Side-chain swaps in a minibinder against a Pseudomonas DUF6911 protein

The target is a DUF6911 family protein from Pseudomonas, or possibly one domain of it.

Target sequence: MVHQPTMEDVKFILNKYSKFDGVASLSISLGPEYGPYEINLYADSGNYLLMLNQYLDNGEHAVRTLSNTSAGTSPVEILGDYYPANFITRDIDIVISCFQEFLNSGDVSSLSE

Starting binder: MKAYLMIFPADGDSADMSPAERELFRLYLVIARLAVKAQQTGNYSDELIRLMRELREKRDKLQ

Folding the sequences together gives this model.
């Protein structure tokens, strides 16, 4: 666990981590009453799935992901489960940018429900 | 606002994860599967919402 990571910590760790399979999570302790509270990376063999977890005003949870409607829906394996390709990126720089935006502003405008 | 970064490797040094960290890893994986299904159908199941709440509670206990 890295407490209070800097923007540079995020970049360094995610570049290092991009060579492994697993999960990276950036979260807010005592997070906001509603809105985004956590961004997660699921990495497997250079395929990246991003999820932004958020509270809604009605007290329920929702997730936002990458959405590339022009991508195919061919299954991609991430950590033992299969996901449509339109949820996946292979570009670690997109991942880093999303984590850094979340750290800086508490939201990631490019992720959608 | 306090931010935390956690890493859960799938293999290699995964033997260094505590039982509590392994449970978080399992929850992260189940939640991802259910969340993508919720995105595709437009329906958030009670199970997904409960697991997201459980994940957050268990994560807070590691602090």
């Amino acid at each position: 666990m890295v407490h209070q990571p800097t923007m540079e910590d995020v970049k360094f760790i995610l570049n290092k981590y991009s060579k492994f399979d697993g999960v990276a999570s950036l979260s807010i302790s005592l997070g906001p009453e509603y809105g985004p509270y956590e961004i997660n990376l699921y990495a497997d063999s250079g395929n990246y799935l991003l999820m932004l977890n958020q509270y809604l005003d009605n007290g329920e949870h929702a997730v936002r992901t990458l959405s590339n409607t022009s991508a195919g829906t061919s299954p991609v394996e991430i950590l033992g489960d299969y996901y449509p390709a339109n949820f996946i990126t292979r570009d670690i720089d997109i991942v880093i940018s999303c984590f850094q935006e979340f750290l800086n502003s508490g939201d990631v405008s490019s992720l959608s429900e | 606002m306090k931010a935390y970064l956690m890493i859960f490797p799938a293999d290699g040094d995964s033997a260094d994860m505590s039982p509590a960290e392994r449970e978080l890893f399992r929850l992260y994986l189940v939640i991802a599967r259910l969340a993508v299904k919720a995105q595709q159908t437009g329906n958030y199941s009670d199970e997904l919402i409960r697991l997201m709440r459980e994940l957050r509670e268990k994560r807070d206990k590691l602090q």

All structures here are computed, so read every effect on binding as a prediction rather than a measurement.

1. The first round tries K2E+A32R. The binder's loop residue K2 makes a backbone hydrogen bond with target S29, while A32, in helix 2, rests against target Y42 and M51. The pair underperforms in silico, leaving the starting design as the current lead. E2 reaches target H3 and Q4, and R32 forms a salt bridge with target D81. Fitting a long, charged side chain into alanine's space may cost more than it returns, but either swap could be responsible.

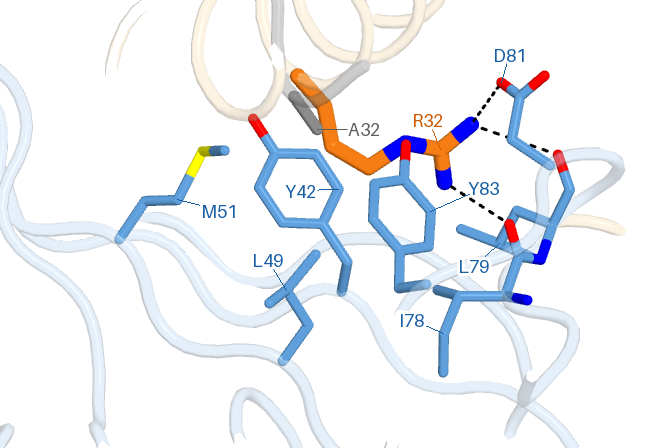
A32R near target Y42, M51, D81 and Y83, with the old side chain gray, the new one orange and target residues blue. Only one of the repeated predictions is pictured each time, with dashes for its possible hydrogen bonds; the discussion ignores those that don't recur across predictions.

2. K2L+L29Q changes the same loop position along with L29, which meets target Y42 and L79 from helix 2. In silico the result is a tie, and neither swap is kept. L2 gains contact with target Q4 and L30, while Q29 only grazes the target, so a gain and a loss may cancel.

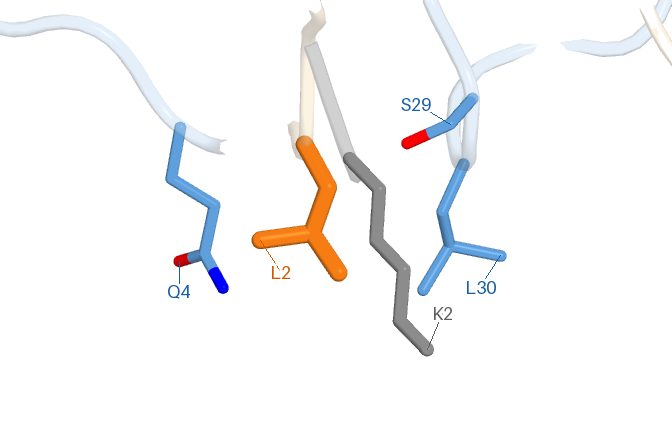
K2L beside target Q4, S29 and L30.

3. L5E alters a strand residue that nestles against target I13, L26 and F99. It underperforms the current lead in silico. E5 lies by target M1, H3 and S29 instead, and the strand's backbone bonds switch partners. The hydrophobic patch probably cannot accommodate a charge, which pushes the strand out of register.

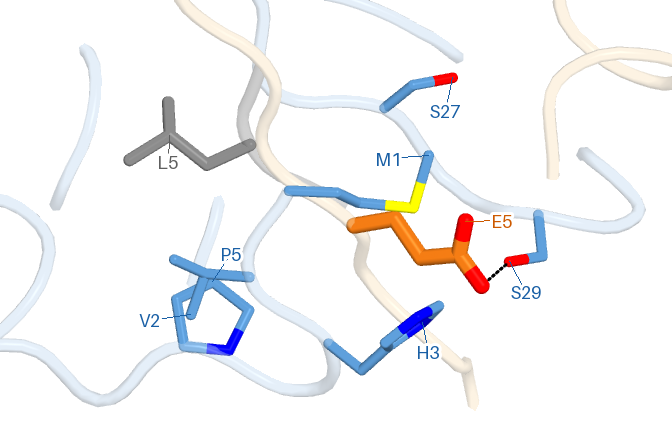
L5E with target M1, H3, S27 and S29, the old binder overlaid on the new pose.

4. Next comes M1L+Y4L. Binder M1 touches target I28, and Y4, on the strand, lies against target M1 and S29. The computed outcome is essentially unchanged, so the current lead stays. L1 still meets target I28, and L4 keeps the backbone bond to target S27, suggesting that leucine can do either job.

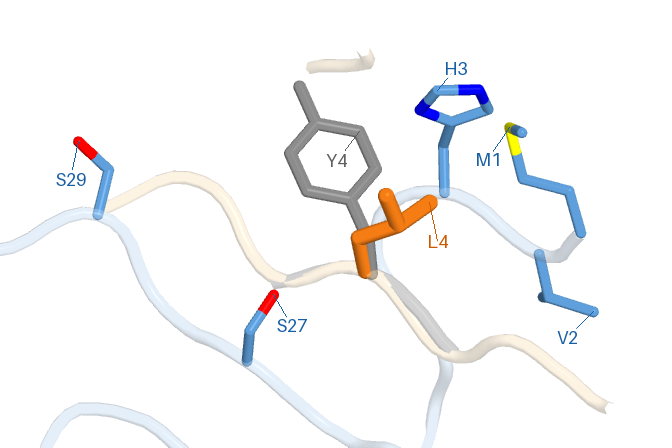
Y4L near target M1, H3, S27 and S29.

5. K2I changes only the binder lysine whose backbone pairs with target S29. This design outperforms the start in silico and becomes the current lead. I2 preserves that bond and leans on target Q4 and L30. Those contacts may help, as may isoleucine's preference for an extended backbone. Leucine reached the same residues in round 2, so either side-chain shape matters or L29Q masked a benefit.

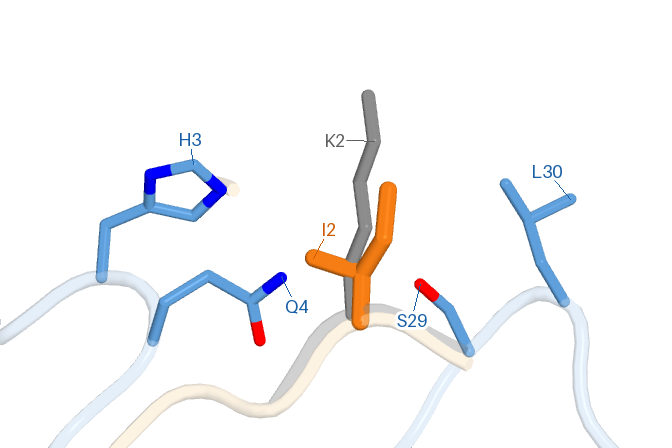
K2I among target H3, Q4, S29 and L30.

6. M6W enlarges a strand residue that touches target M1 and pairs with the backbone of target S25. It matches the current lead in silico and is set aside. W6 retains both interactions, and despite small shifts elsewhere, the ring appears to bring no net benefit.

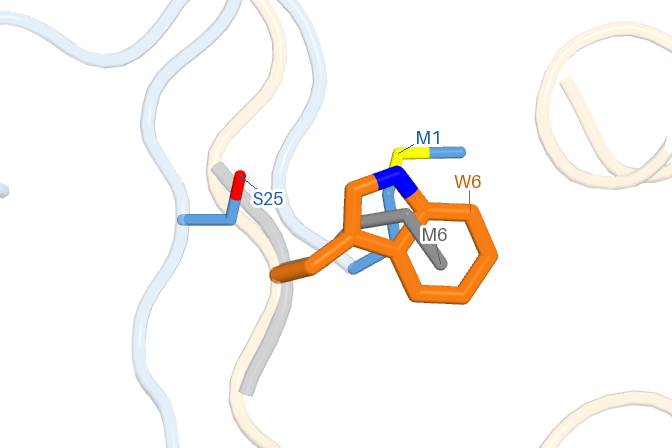
M6W beside target M1 and S25.

7. In helix 2, F25K replaces a ring that sits against target V23. The variant underperforms in silico. K25 finds no lasting partner on the target, so the likely cost is the loss of nonpolar cover over that valine.

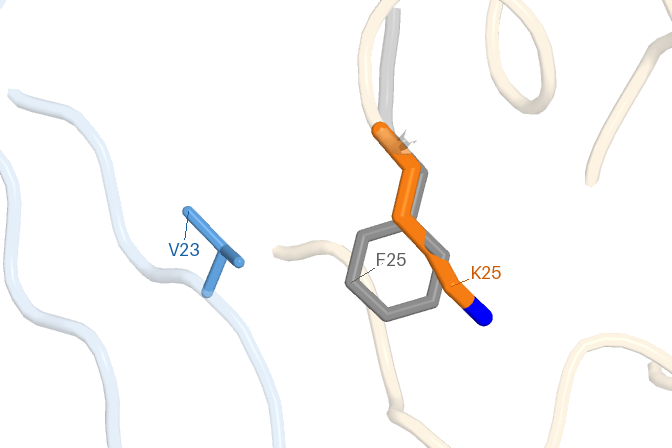
F25K and target V23.

8. R53Y falls in helix 3, where the arginine hydrogen-bonds to the backbone of target G59. In silico, it underperforms the current lead. Y53 keeps that bond and adds contact with target H61, so its contacts do not explain the decline.

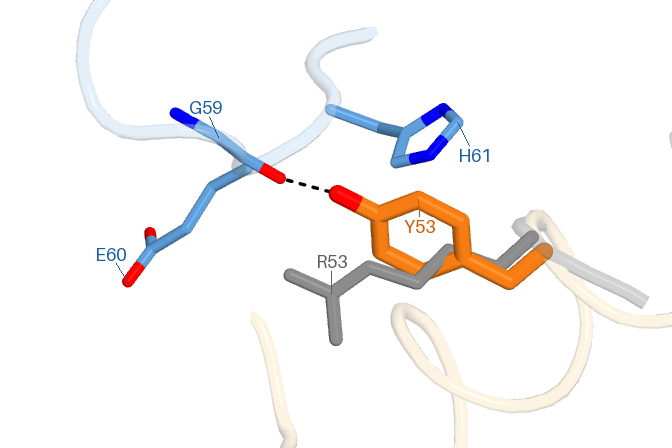
R53Y near target G59, E60 and H61.

9. Y4R returns to the strand tyrosine, which now lies against target M1 and H3. This swap underperforms in silico. R4 keeps those neighbors and the backbone bond to target S27, although binder I2 loses target Q4 and binder R59 loses its bond to target S25. Since leucine was tolerated, this position may prefer an uncharged, hydrophobic side chain.

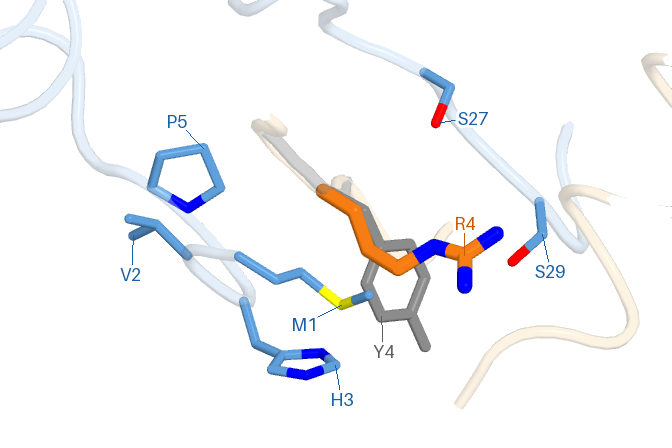
Y4R with target M1, H3 and S27.

10. A32F puts a ring on the helix 2 position facing target Y42, M51 and Y83. Against the current lead, it underperforms in silico. F32 reaches target L49 and I78, but binder Y28 and L29 no longer rest against target Y42. Extra bulk probably disturbs the fit of the helix, which would also agree with round 1.

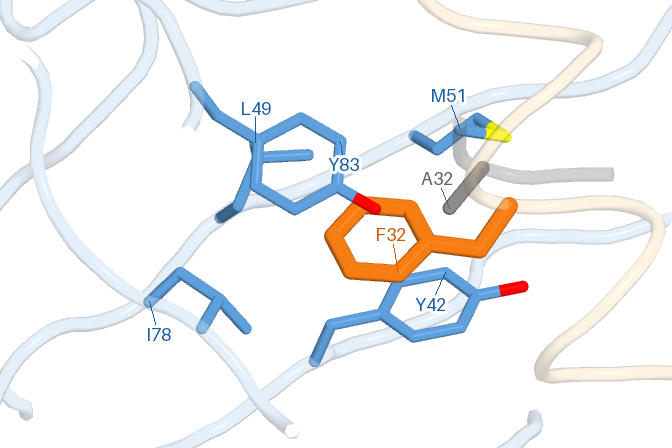
A32F among target Y42, L49, M51, I78 and Y83.

11. R59Q shortens a helix 3 residue that hydrogen-bonds to target S25 and S27 and forms a salt bridge with target E38. The designs come out level in silico, and R59 stays. Q59 retains just a hydrogen bond to target E38, suggesting that arginine's wider network is dispensable.

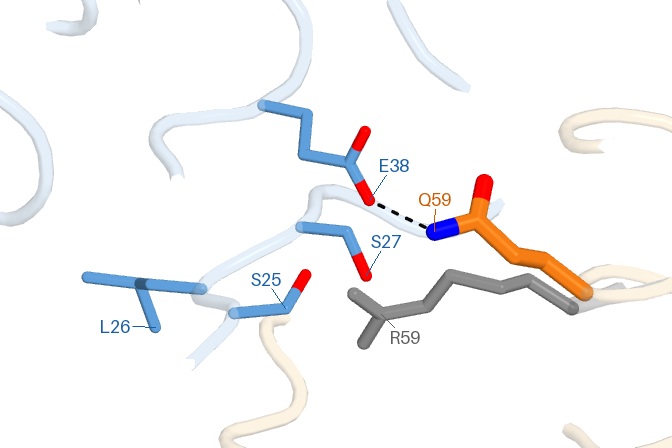
R59Q near target S25, S27 and E38.

12. A10G removes the methyl group from a loop residue that contacts target D21. Predicted performance holds steady, and the swap is not adopted. G10 gives up the side-chain contact but keeps the backbone bond to target D21, so the methyl seems to contribute little.

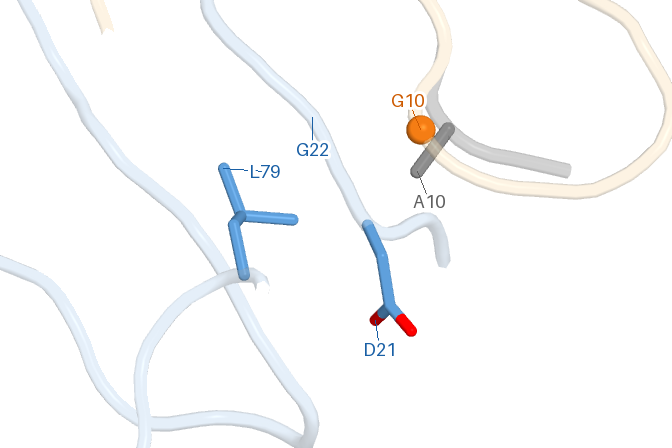
A10G beside target D21, G22 and L79.

13. Y28H+R59K changes two binder residues that both bond to target S25 and E38. From helix 2, Y28 also covers target V23, N40 and Y42. The combination outperforms in silico, and both swaps join K2I in the current lead. H28 stays against target V23, N40 and Y42 and adds a side-chain hydrogen bond to that tyrosine, while K59 bonds to target S25 and forms a salt bridge with E38. Dividing these polar partners may relieve crowding, though neither swap can be credited alone.

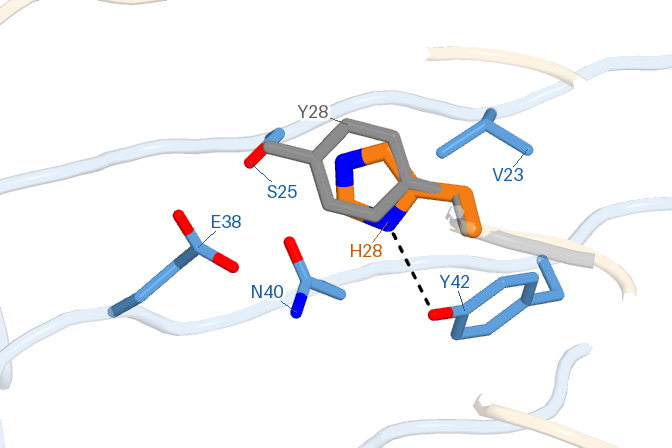
Y28H with target V23, S25, E38, N40 and Y42.

14. M6W is tried on this new background, where binder M6 still meets target M1 and the backbone of S25. It ties in silico, so methionine remains. W6 now also lies against target S25 and hydrogen-bonds to S27, but binder Y4 loses side-chain contact with target S27. The tryptophan may simply trade one interaction for another.

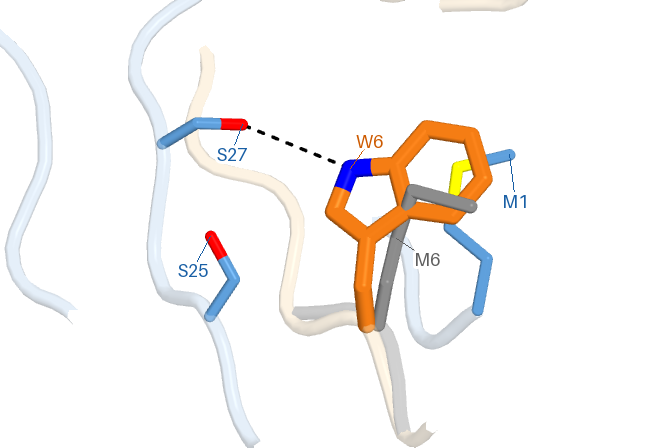
M6W near target M1, S25 and S27.

15. M1S+M6W combines that strand swap with a change to binder M1, which now touches target I28, L103 and G106. The pair performs on a par with the current lead in silico and is not kept. S1 only skims the target, while W6 repeats its contacts from round 14. Since M6W alone was neutral, the terminal methionine appears to add little.

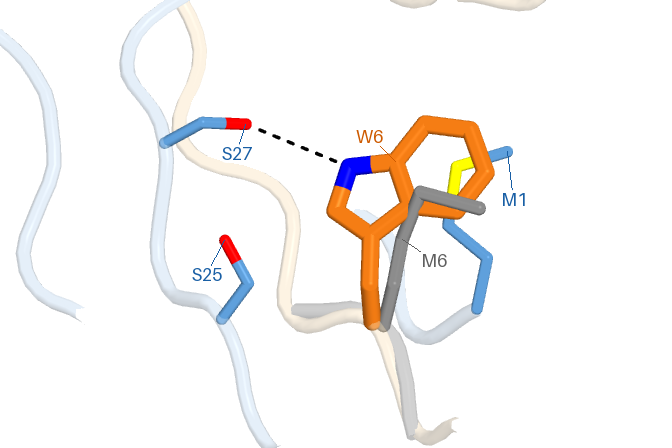
M6W alongside target M1, S25 and S27.

16. S18T modifies a binder loop residue with no persistent target contact. In silico it makes no appreciable difference, and serine stays. T18 is likewise clear of the target, which probably explains the tie.

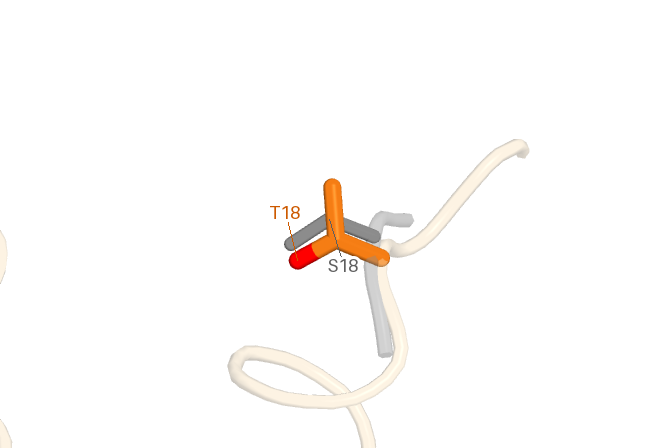
S18T, with no target residue near enough to draw.

17. M1S+F25Y changes the terminal methionine by target I28, L103 and G106, together with the ring over target V23. The variant draws level in silico and is passed over. S1 just brushes target I28, while Y25 maintains contact with target V23. Unlike lysine, tyrosine seems to preserve the nonpolar surface this spot needs.

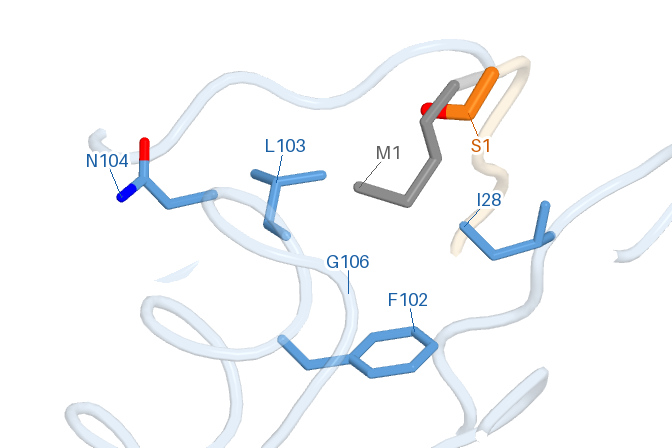
M1S near target I28, L103 and G106.

18. M1S alone removes the side chain lying against target I28, L103 and G106. It neither outperforms nor underperforms in silico, so the current lead stands. S1 makes only glancing contact with target I28 and L30, supporting the inference that the binder's first side chain matters little.

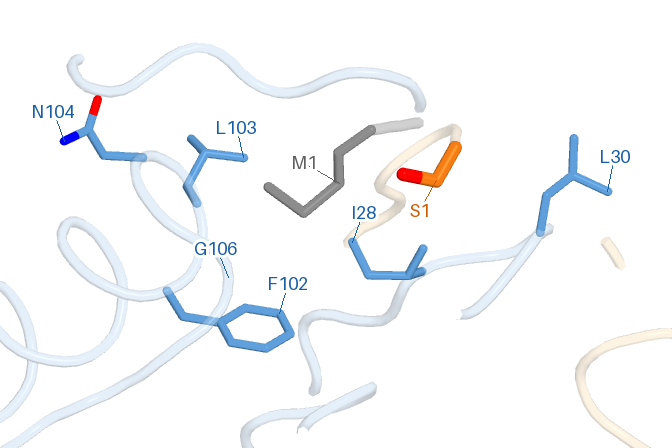
M1S with target I28, L30, L103 and G106.

The best design is the one from round 13, carrying K2I+Y28H+R59K. It outperforms the start by a wide margin in silico, and its interface is predicted with confidence.

Final binder: MIAYLMIFPADGDSADMSPAERELFRLHLVIARLAVKAQQTGNYSDELIRLMRELREKKDKLQ

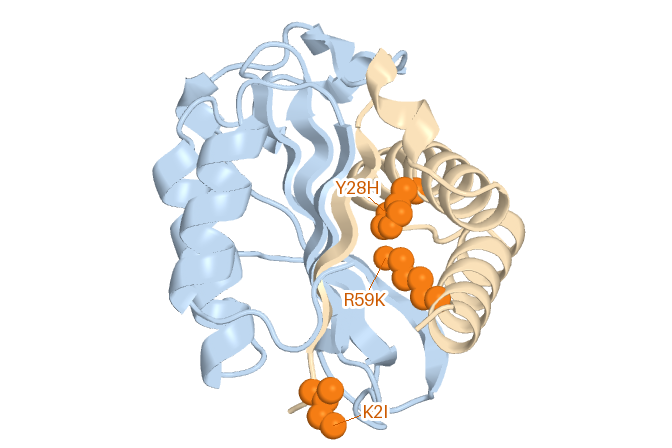
The final complex, with the target pale blue, the binder pale orange and side chains that differ from the start as orange spheres.

The predictions favor a binder whose strand and flanking loops pair with the target's backbone at V2 and Q4 on one side and from D21 to S29 on the other. Binder L5 and I7 supply hydrophobic side chains around target I13, though only L5 was tested. Isoleucine is favored at binder position 2, perhaps for its shape, since its contacts with target Q4 and L30 are absent from the final model. Tyrosine or leucine suits position 4.

Along binder helix 2, the models favor an aromatic ring at position 25 over target V23 and a small residue at 32 against target Y42 and M51. Histidine at 28 and lysine at 59, in helix 3, are favored as a pair, engaging target Y42, S25 and E38. Binder R33, V36, Y44 and M52 extend the modeled interface but were never varied, while positions 1, 6, 10 and 18 tolerate the swaps tried.

The predictions argue against glutamate at binder position 5, arginine at 4, lysine at 25, bulk at 32 and, for unclear reasons, tyrosine at 53. Overall, they favor keeping the strand in register, the hydrophobic patches covered and helix 2 closely seated over simply adding contacts.